Designing a minibinder against 5-carboxymethyl-2-hydroxymuconate Delta-isomerase

A surface that mixes carboxylates with small hydrophobic groups is awkward to bind, because a partner has to cover the nonpolar parts without stranding the neighbouring charges away from water. This mostly helical site on 5-carboxymethyl-2-hydroxymuconate Delta-isomerase from Acidimicrobiia posed that problem to a minibinder of 71 residues. All structures here were computed, and every statement about binding is a prediction from a modelled interface rather than a measurement.

Target sequence: MPHIIIEHSANLAKLTDMDALVDAVHQAALDDGLPALDALRTRAAPRDHYRIADGDPAYGFVYLTARIGPGREPETIQRFLNRLIDTVDEVLAPLQPDHPVAISAEVQLIDPTMRINRNHIRTHLAGGPRT

Starting binder: DEIKKEILEKTLEILRFLVRILNKLKREVEELEKEGKKENEEEIKELKEEISIVKIEIRIVLAIRLEVKNS

Predicted starting complex, target first:
Amino acid sequence: MPHIIIEHSANLAKLTDMDALVDAVHQAALDDGLPALDALRTRAAPRDHYRIADGDPAYGFVYLTARIGPGREPETIQRFLNRLIDTVDEVLAPLQPDHPVAISAEVQLIDPTMRINRNHIRTHLAGGPRT
Amino acid sequence: DEIKKEILEKTLEILRFLVRILNKLKREVEELEKEGKKENEEEIKELKEEISIVKIEIRIVLAIRLEVKNS
Repeated sequence: MPHIIIEHSANLAKLTDMDALVDAVHQAALDDGLPALDALRTRAAPRDHYRIADGDPAYGFVYLTARIGPGREPETIQRFLNRLIDTVDEVLAPLQPDHPVAISAEVQLIDPTMRINRNHIRTHLAGGPRT
Repeated sequence: DEIKKEILEKTLEILRFLVRILNKLKREVEELEKEGKKENEEEIKELKEEISIVKIEIRIVLAIRLEVKNS
């Protein structure tokens, strides 16, 4: 039941294509193979109020949180996170000369006894051709 | 604007494809480097050249999408 949450400084929405970023991260996660297609949900959320380092308004941040179930080896987690960060880095590369962006990623484990999942998308995908 | 919407949809599909190719090429380089950098030097060099081209293509598509979104 993987969720990828991309928090970012709001200024980035005017400097780059956040739809493209969400799509690229989603695809990179699927290409890595850790999450299943029918379970993966990727989204971005702007932060309107923030301060980065010495406060230069040119700075930005992107923070990825991948919420996944337990049981994977640390090496598998690091590989996954590196592939997501590399993709963010590629998308944001045109900004870096004029708008330095801090990029970070982590996994947060979900206790399967402390969540409920009712995924009608999975049922839909299993029932027929995808549209 | 219907033209704008269509351009953004098609360029997103192109971007998704390019990102997939980039990630595949990067993994191929990683595998060859693990096998032996010296033995695979020529193939690694060719793959890195392809990676450079794909990165340029990604940046072009991103620039087009940003321009269209802001127009």

In the starting model, helix 1 of the binder laid L12, L15 and R20 against target D23, A20 and Q27, respectively. Its R16 and K26 formed salt bridges with target D23 and E90, and its R27 lay against target D31 and R83. From helix 2, K55 paired with target E90, R59 and L62 rested on target P94 and V91, and L66 covered the target's own L15 and T16. Binder R65 and K69 both paired with target D17, with K69 also reaching D19.

The first mutant, N23L, was predicted to stabilize the complex. The asparagine on binder helix 1 had only grazed target A28, D31 and T87, whereas leucine settled against A28 and D31, and binder R27 gained a salt bridge to D31. A nonpolar side chain probably made a better cover for the alanine methyl group than an amide did. This mutant became the running best.

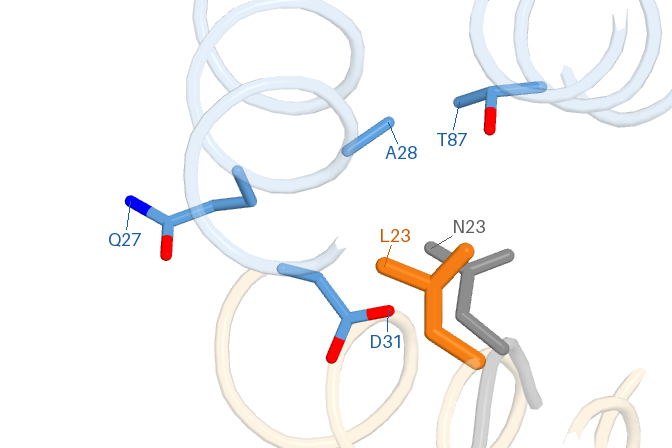
Binder mutation N23L beside target Q27, A28, D31 and T87, with the old side chain in gray, the new one in orange and target residues in blue. The close-ups each come from a single predicted structure, whose polar contacts are dashed; only those that persist from model to model count as bonds in the text.

E28R left predicted binding about the same. Neither glutamate nor arginine at this helix 1 position kept a steady contact with the target, which presumably explains why even a charge reversal mattered so little. E28 was retained.

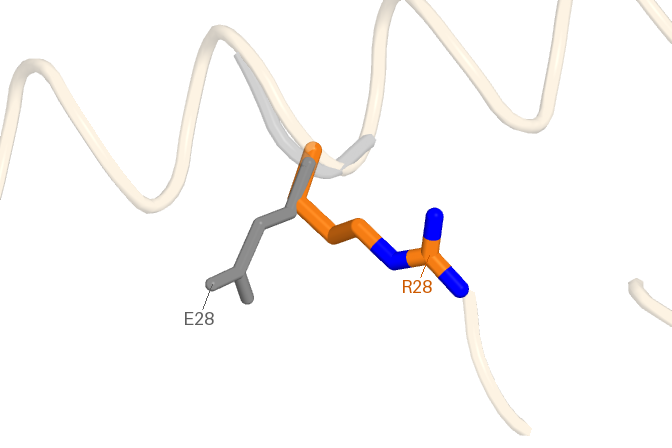
Binder mutation E28R, with no target residue near enough to be drawn.

With L15F+R16E, the modelled interface improved. Binder L15 had rested on target A20, and the phenylalanine spread over both A20 and A24, a plausible match between a broad ring and a patch of short side chains. Next to it on helix 1, E16 gave up the arginine's salt bridge and put a like charge beside target D23, although it packed against D23 and Q27 and made a backbone hydrogen bond to Q27. Binder V19 and L23 also closed onto Q27, while L12 loosened from target D23. The added packing may have outweighed the poorer charge pairing, but the two mutations could not be credited separately here. Both were carried forward.

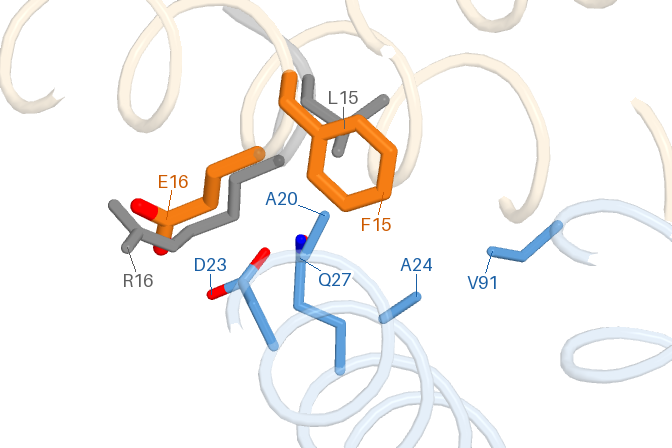
Binder mutations L15F+R16E with target A20, D23, A24, Q27 and V91.

The calculation was essentially indifferent to R20Q. In the running best, this helix 1 arginine only brushed target Q27, and glutamine made a hydrogen bond to it. Such a bond may do little more than replace one to water. The mutation was not kept.

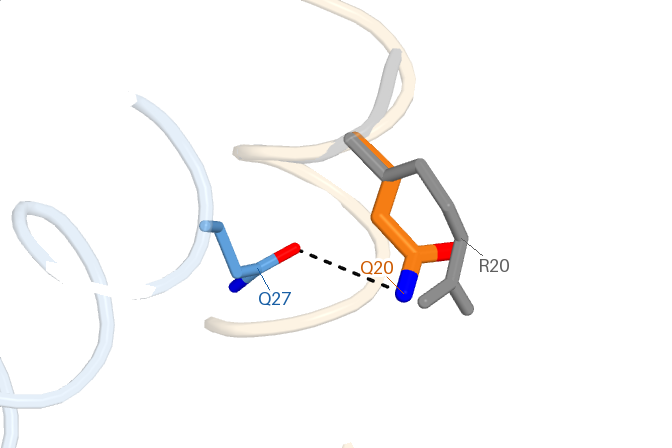
Binder mutation R20Q next to target Q27.

R20N was expected neither to help nor to hurt. The shorter amide skimmed target Q27 as the arginine had, and binder L12 regained its packing on target D23 without evident benefit. The side chain at position 20 seemed to contribute little in this background, and arginine stayed.

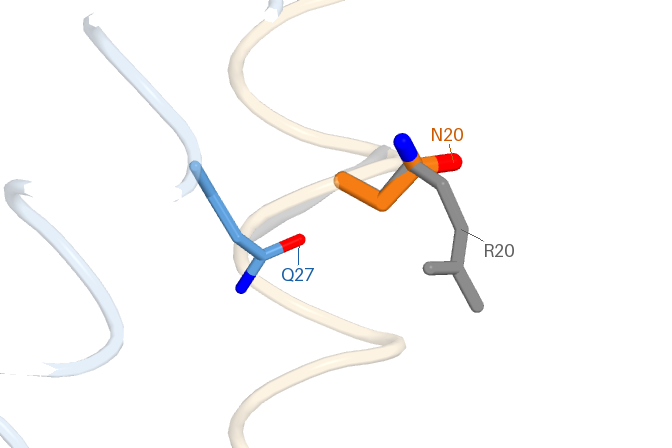
Binder mutation R20N next to target Q27.

V19H+L66G was strongly disfavored by the calculation. Binder V19 on helix 1 had packed against target A24 and Q27, and L66 on helix 2 against target L15 and T16. The mutant could not be placed reliably on the target, so its contacts were unknown. Histidine may have been too bulky and polar for the valine's place, while glycine removed a packing side chain and may have loosened the helix. Either or both could have been responsible.

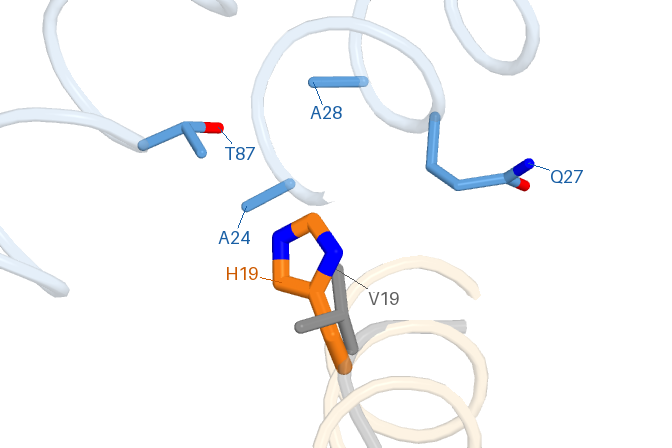
Binder mutation V19H among target A24, Q27, A28 and T87.

L23Q was predicted to weaken binding greatly. The leucine had fitted against target Q27, A28 and D31, but glutamine made only glancing contact with T87 and E90. Binder E16 lost its hold on target Q27 and V19 left target A24, and new packing by binder L12 and F15 did not compensate. As with the original asparagine, an amide seemed poorly suited to covering A28.

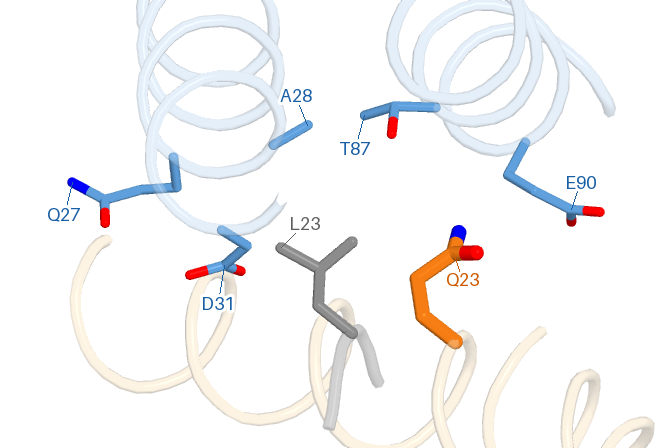
Binder mutation L23Q with target Q27, A28, D31, T87 and E90.

The modelled interface deteriorated with L23Y. Tyrosine leaned on target R83 instead of the leucine's patch, binder V19 came away from target A24 and Q27, and the backbone hydrogen bond from binder E16 to Q27 disappeared. Binder L12 and F15 again found extra packing. The ring was probably too long for the space over target A28, although it found some contact elsewhere.

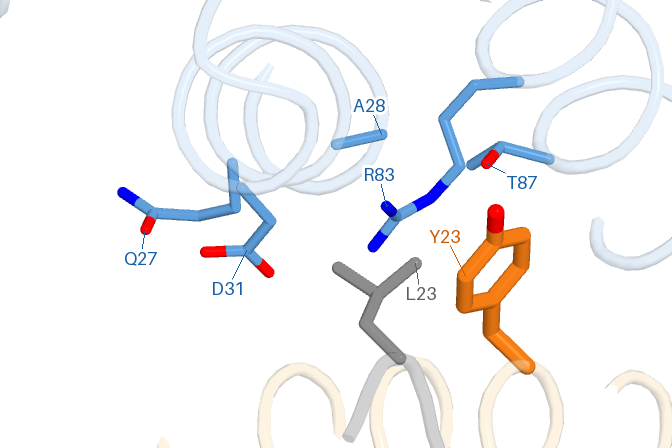
Binder mutation L23Y with target Q27, A28, D31, R83 and T87.

L23H was expected to hurt badly. Histidine formed a hydrogen bond to target T87 but gave up the packing on Q27, A28 and D31, and binder V19 and E16 suffered the same losses as with tyrosine. A polar bond was apparently a poor exchange for a snug aliphatic fit, and leucine remained in the running best.

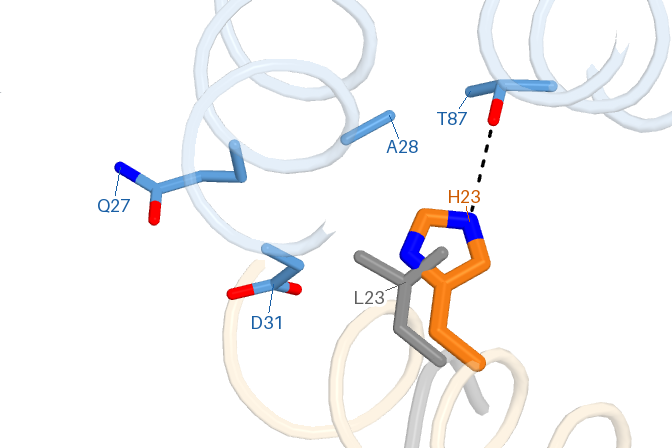
Binder mutation L23H with target Q27, A28, D31 and T87.

R27P+R59F was predicted to destabilize the complex severely. Binder R27 had paired with target D31 and lain against R83 despite their like charges, whereas proline kept no steady contact. On helix 2, phenylalanine rested on target P94 as R59 had. Binder V19 and L23 also lost their packing on target Q27, although R20 gained a hydrogen bond there. Proline was the likelier culprit, since it removed a salt bridge and tends to distort helices, but it was not tested alone.

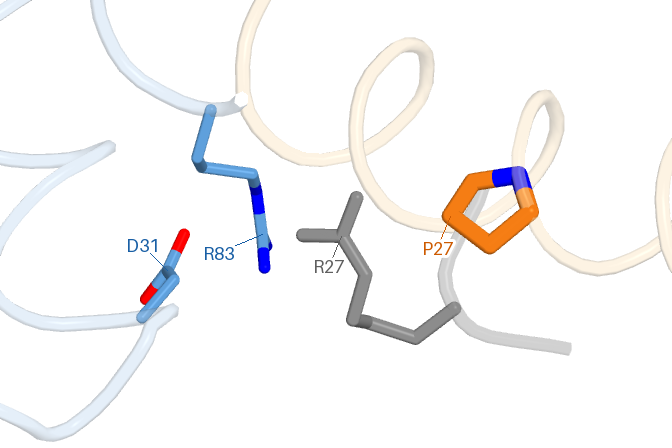
Binder mutation R27P near target D31 and R83.

The calculation strongly disfavored F15W. Phenylalanine had lain across target A20 and A24, and with tryptophan the model found no dependable binding arrangement. The larger indole may not have fitted between binder helix 1 and those alanines, though there were no new contacts to confirm this.

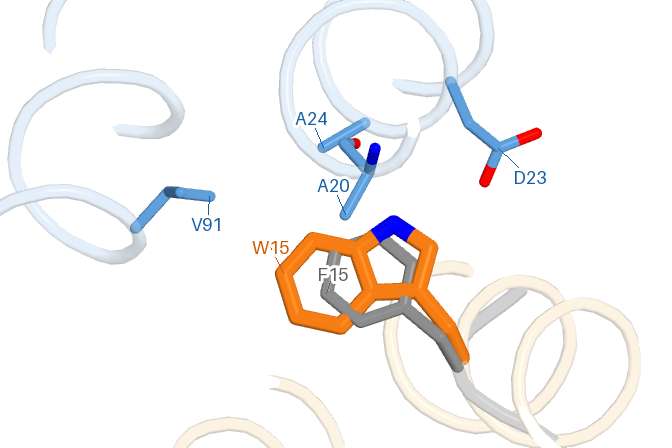
Binder mutation F15W, laid onto the earlier design's pose, with target A20, D23, A24 and V91.

V19I was predicted to strengthen binding. Isoleucine kept the valine's partners, target A24 and Q27, while binder R20 gained packing on Q27 and E16 lost its backbone hydrogen bond to that residue. The extra carbon probably filled the space beside helix 1 more completely while preserving a branched, nonpolar shape. V19I joined N23L and L15F+R16E in the running best.

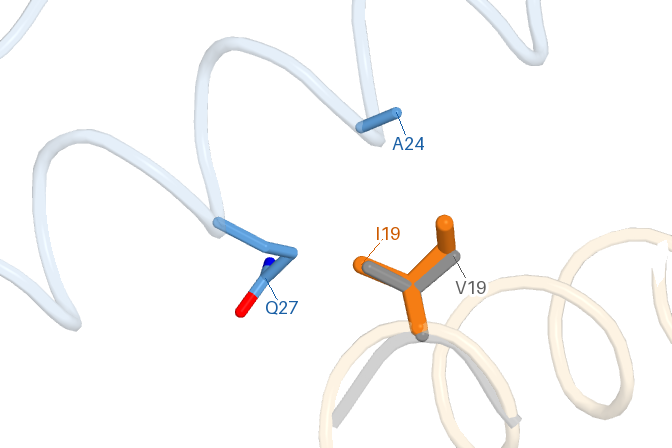
Binder mutation V19I against target A24 and Q27.

With E16R+L23N, which restored two starting residues, the modelled interface deteriorated sharply. Arginine recovered its salt bridge to target D23, but asparagine scarcely reached D31 and T87. Binder I19 lost contact with target Q27, and the salt bridges from binder R27 to target D31 and from binder E30 to target R83 broke, although R20 picked up one with D31. Losing the leucine fitted the earlier results at position 23, but the share due to E16R remained unknown.

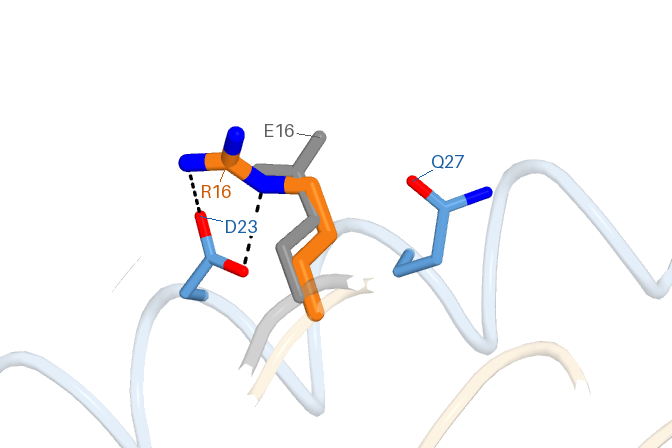
Binder mutation E16R beside target D23 and Q27.

R65M was predicted to weaken binding. Methionine on helix 2 still lay against D17 in the target loop but could not replace the arginine's salt bridge. Binder K69 also lost its packing on target D17 and its pairing with D19, which binder L12 now touched. This acidic corner appeared to need a positive charge as well as a long side chain.

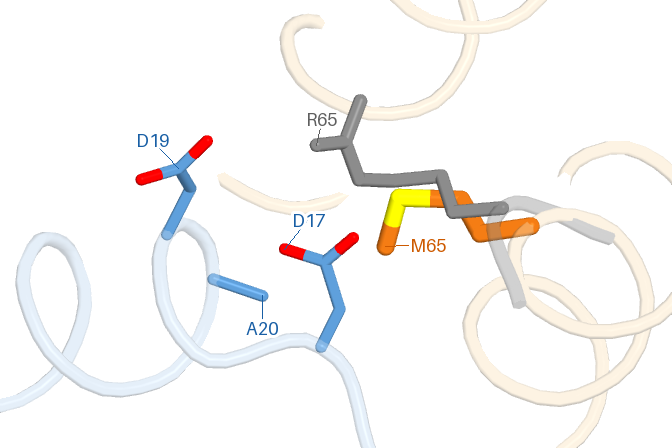
Binder mutation R65M near target D17, D19 and A20.

E16I was disfavored by the calculation. Isoleucine preserved the packing on target D23 and Q27 and removed the like charge beside D23, so the contacts did not explain the result. Glutamate stayed, a reminder that relieving an apparent repulsion need not improve a design.

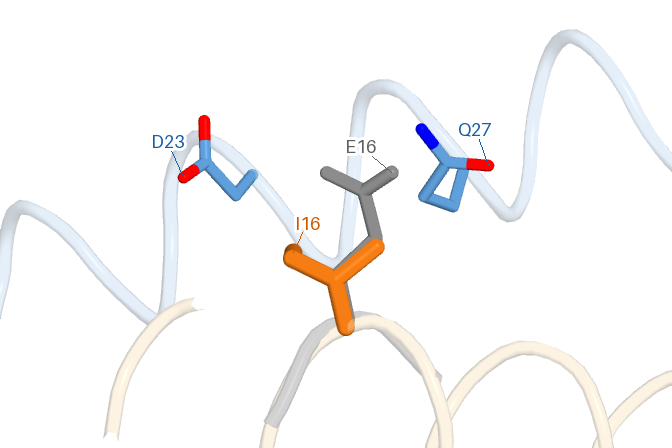
Binder mutation E16I beside target D23 and Q27.

E16K+E30Q was expected to hurt considerably. Lysine packed against target D23 and Q27 and made a backbone hydrogen bond to Q27, but formed no salt bridge with D23. Farther along helix 1, glutamine reduced the salt bridge between binder E30 and target R83 to a faint contact, and binder R20 lost its packing on Q27. The missing ion pair was a plausible cost, although replacing E16 may also have contributed.

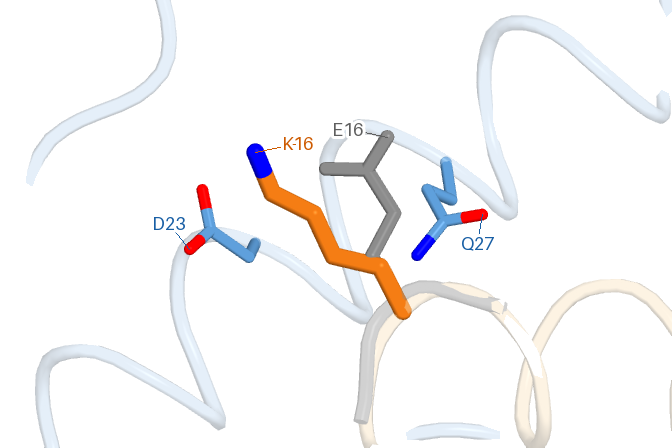
Binder mutation E16K beside target D23 and Q27.

L12N was predicted to destabilize the complex markedly. This helix 1 leucine had only skirted target D19, A20 and D23, and asparagine made no lasting contact. So small a direct loss hardly accounted for the outcome, but binder E16 and R20 both lost their packing on target Q27. Leucine may have helped to hold the helix in position, a job less suited to a polar residue with a low helix propensity.

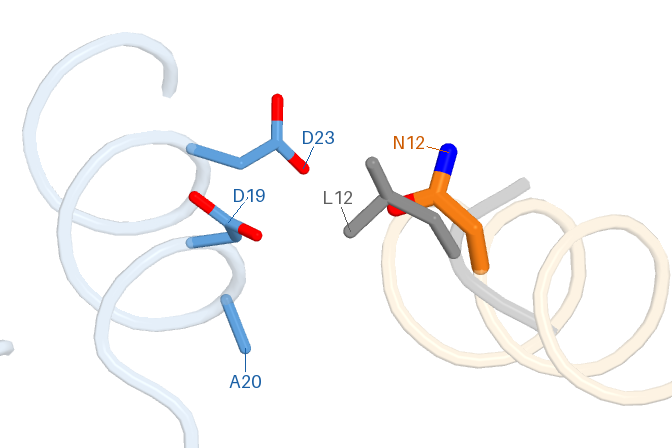
Binder mutation L12N near target D19, A20 and D23.

The modelled interface deteriorated greatly with R20P. In the running best, the arginine now packed against target Q27 and hydrogen bonded to it. Proline hardly reached Q27, and binder L23 lost contact with it too. Because glutamine and asparagine had been tolerated here, albeit before V19I, disruption of the helix 1 backbone was a likelier cause than the loss of arginine itself.

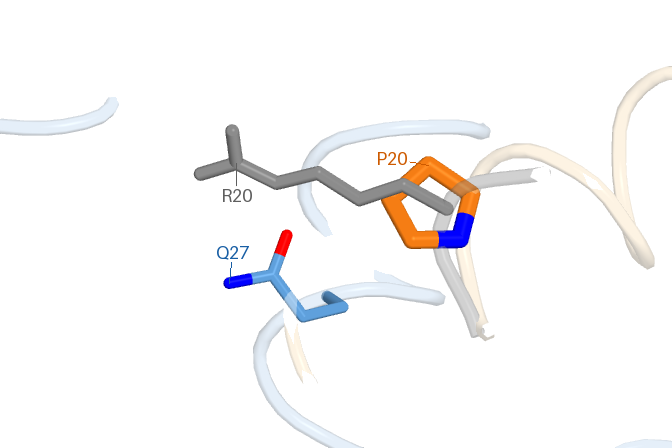
Binder mutation R20P next to target Q27.

F15L+R65N was predicted to weaken binding severely. It removed both the ring over target A20 and A24 and the arginine paired with target D17, and no trustworthy placement of the binder emerged. R65M had already suggested a cost for losing that charge, so the damage could not be assigned to F15L alone.

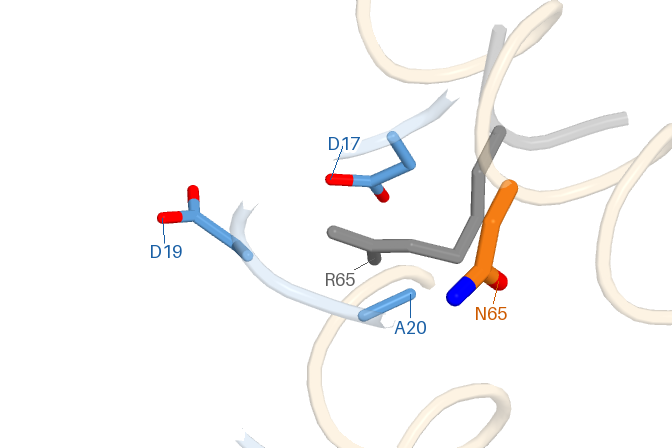
Binder mutation R65N near target D17, D19 and A20.

The best design overall was the one reached with V19I, carrying L15F+R16E+V19I+N23L. The calculation favored it by a wide margin over the start, and its interface was modelled with confidence.

Final binder: DEIKKEILEKTLEIFEFLIRILLKLKREVEELEKEGKKENEEEIKELKEEISIVKIEIRIVLAIRLEVKNS

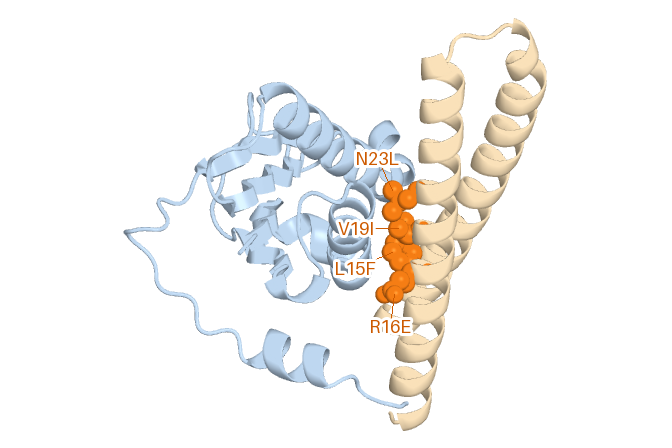
The whole final complex, with the target in pale blue, the binder in pale orange and the side chains that differ from the start as orange spheres.

Taken together, the predictions favored a nonpolar ridge on binder helix 1, sized to fit the target's alanines: F15 over target A20 and A24, I19 against A24 and Q27, and L23 against Q27, A28 and D31. Single mutations supported medium-sized aliphatic side chains at positions 19 and 23, whereas phenylalanine's advantage over leucine at 15 was seen only alongside other changes. Around the ridge, the favored design paired binder R27 with target D31, E30 with R83, K55 with E90, and R65 and K69 with the acidic corner at D17 and D19. Binder L22, R59, L62 and L66 added packing, though none was tested alone. The calculation also preferred leucine to asparagine at binder position 12 and, for unclear reasons, glutamate to isoleucine at 16, while position 20 tolerated amides and position 28 a charge reversal. On these predictions, the things to avoid in the binder were polar or aromatic residues at 23, tryptophan at 15, loss of the positive charge at 65, and proline within the contacting stretch of helix 1.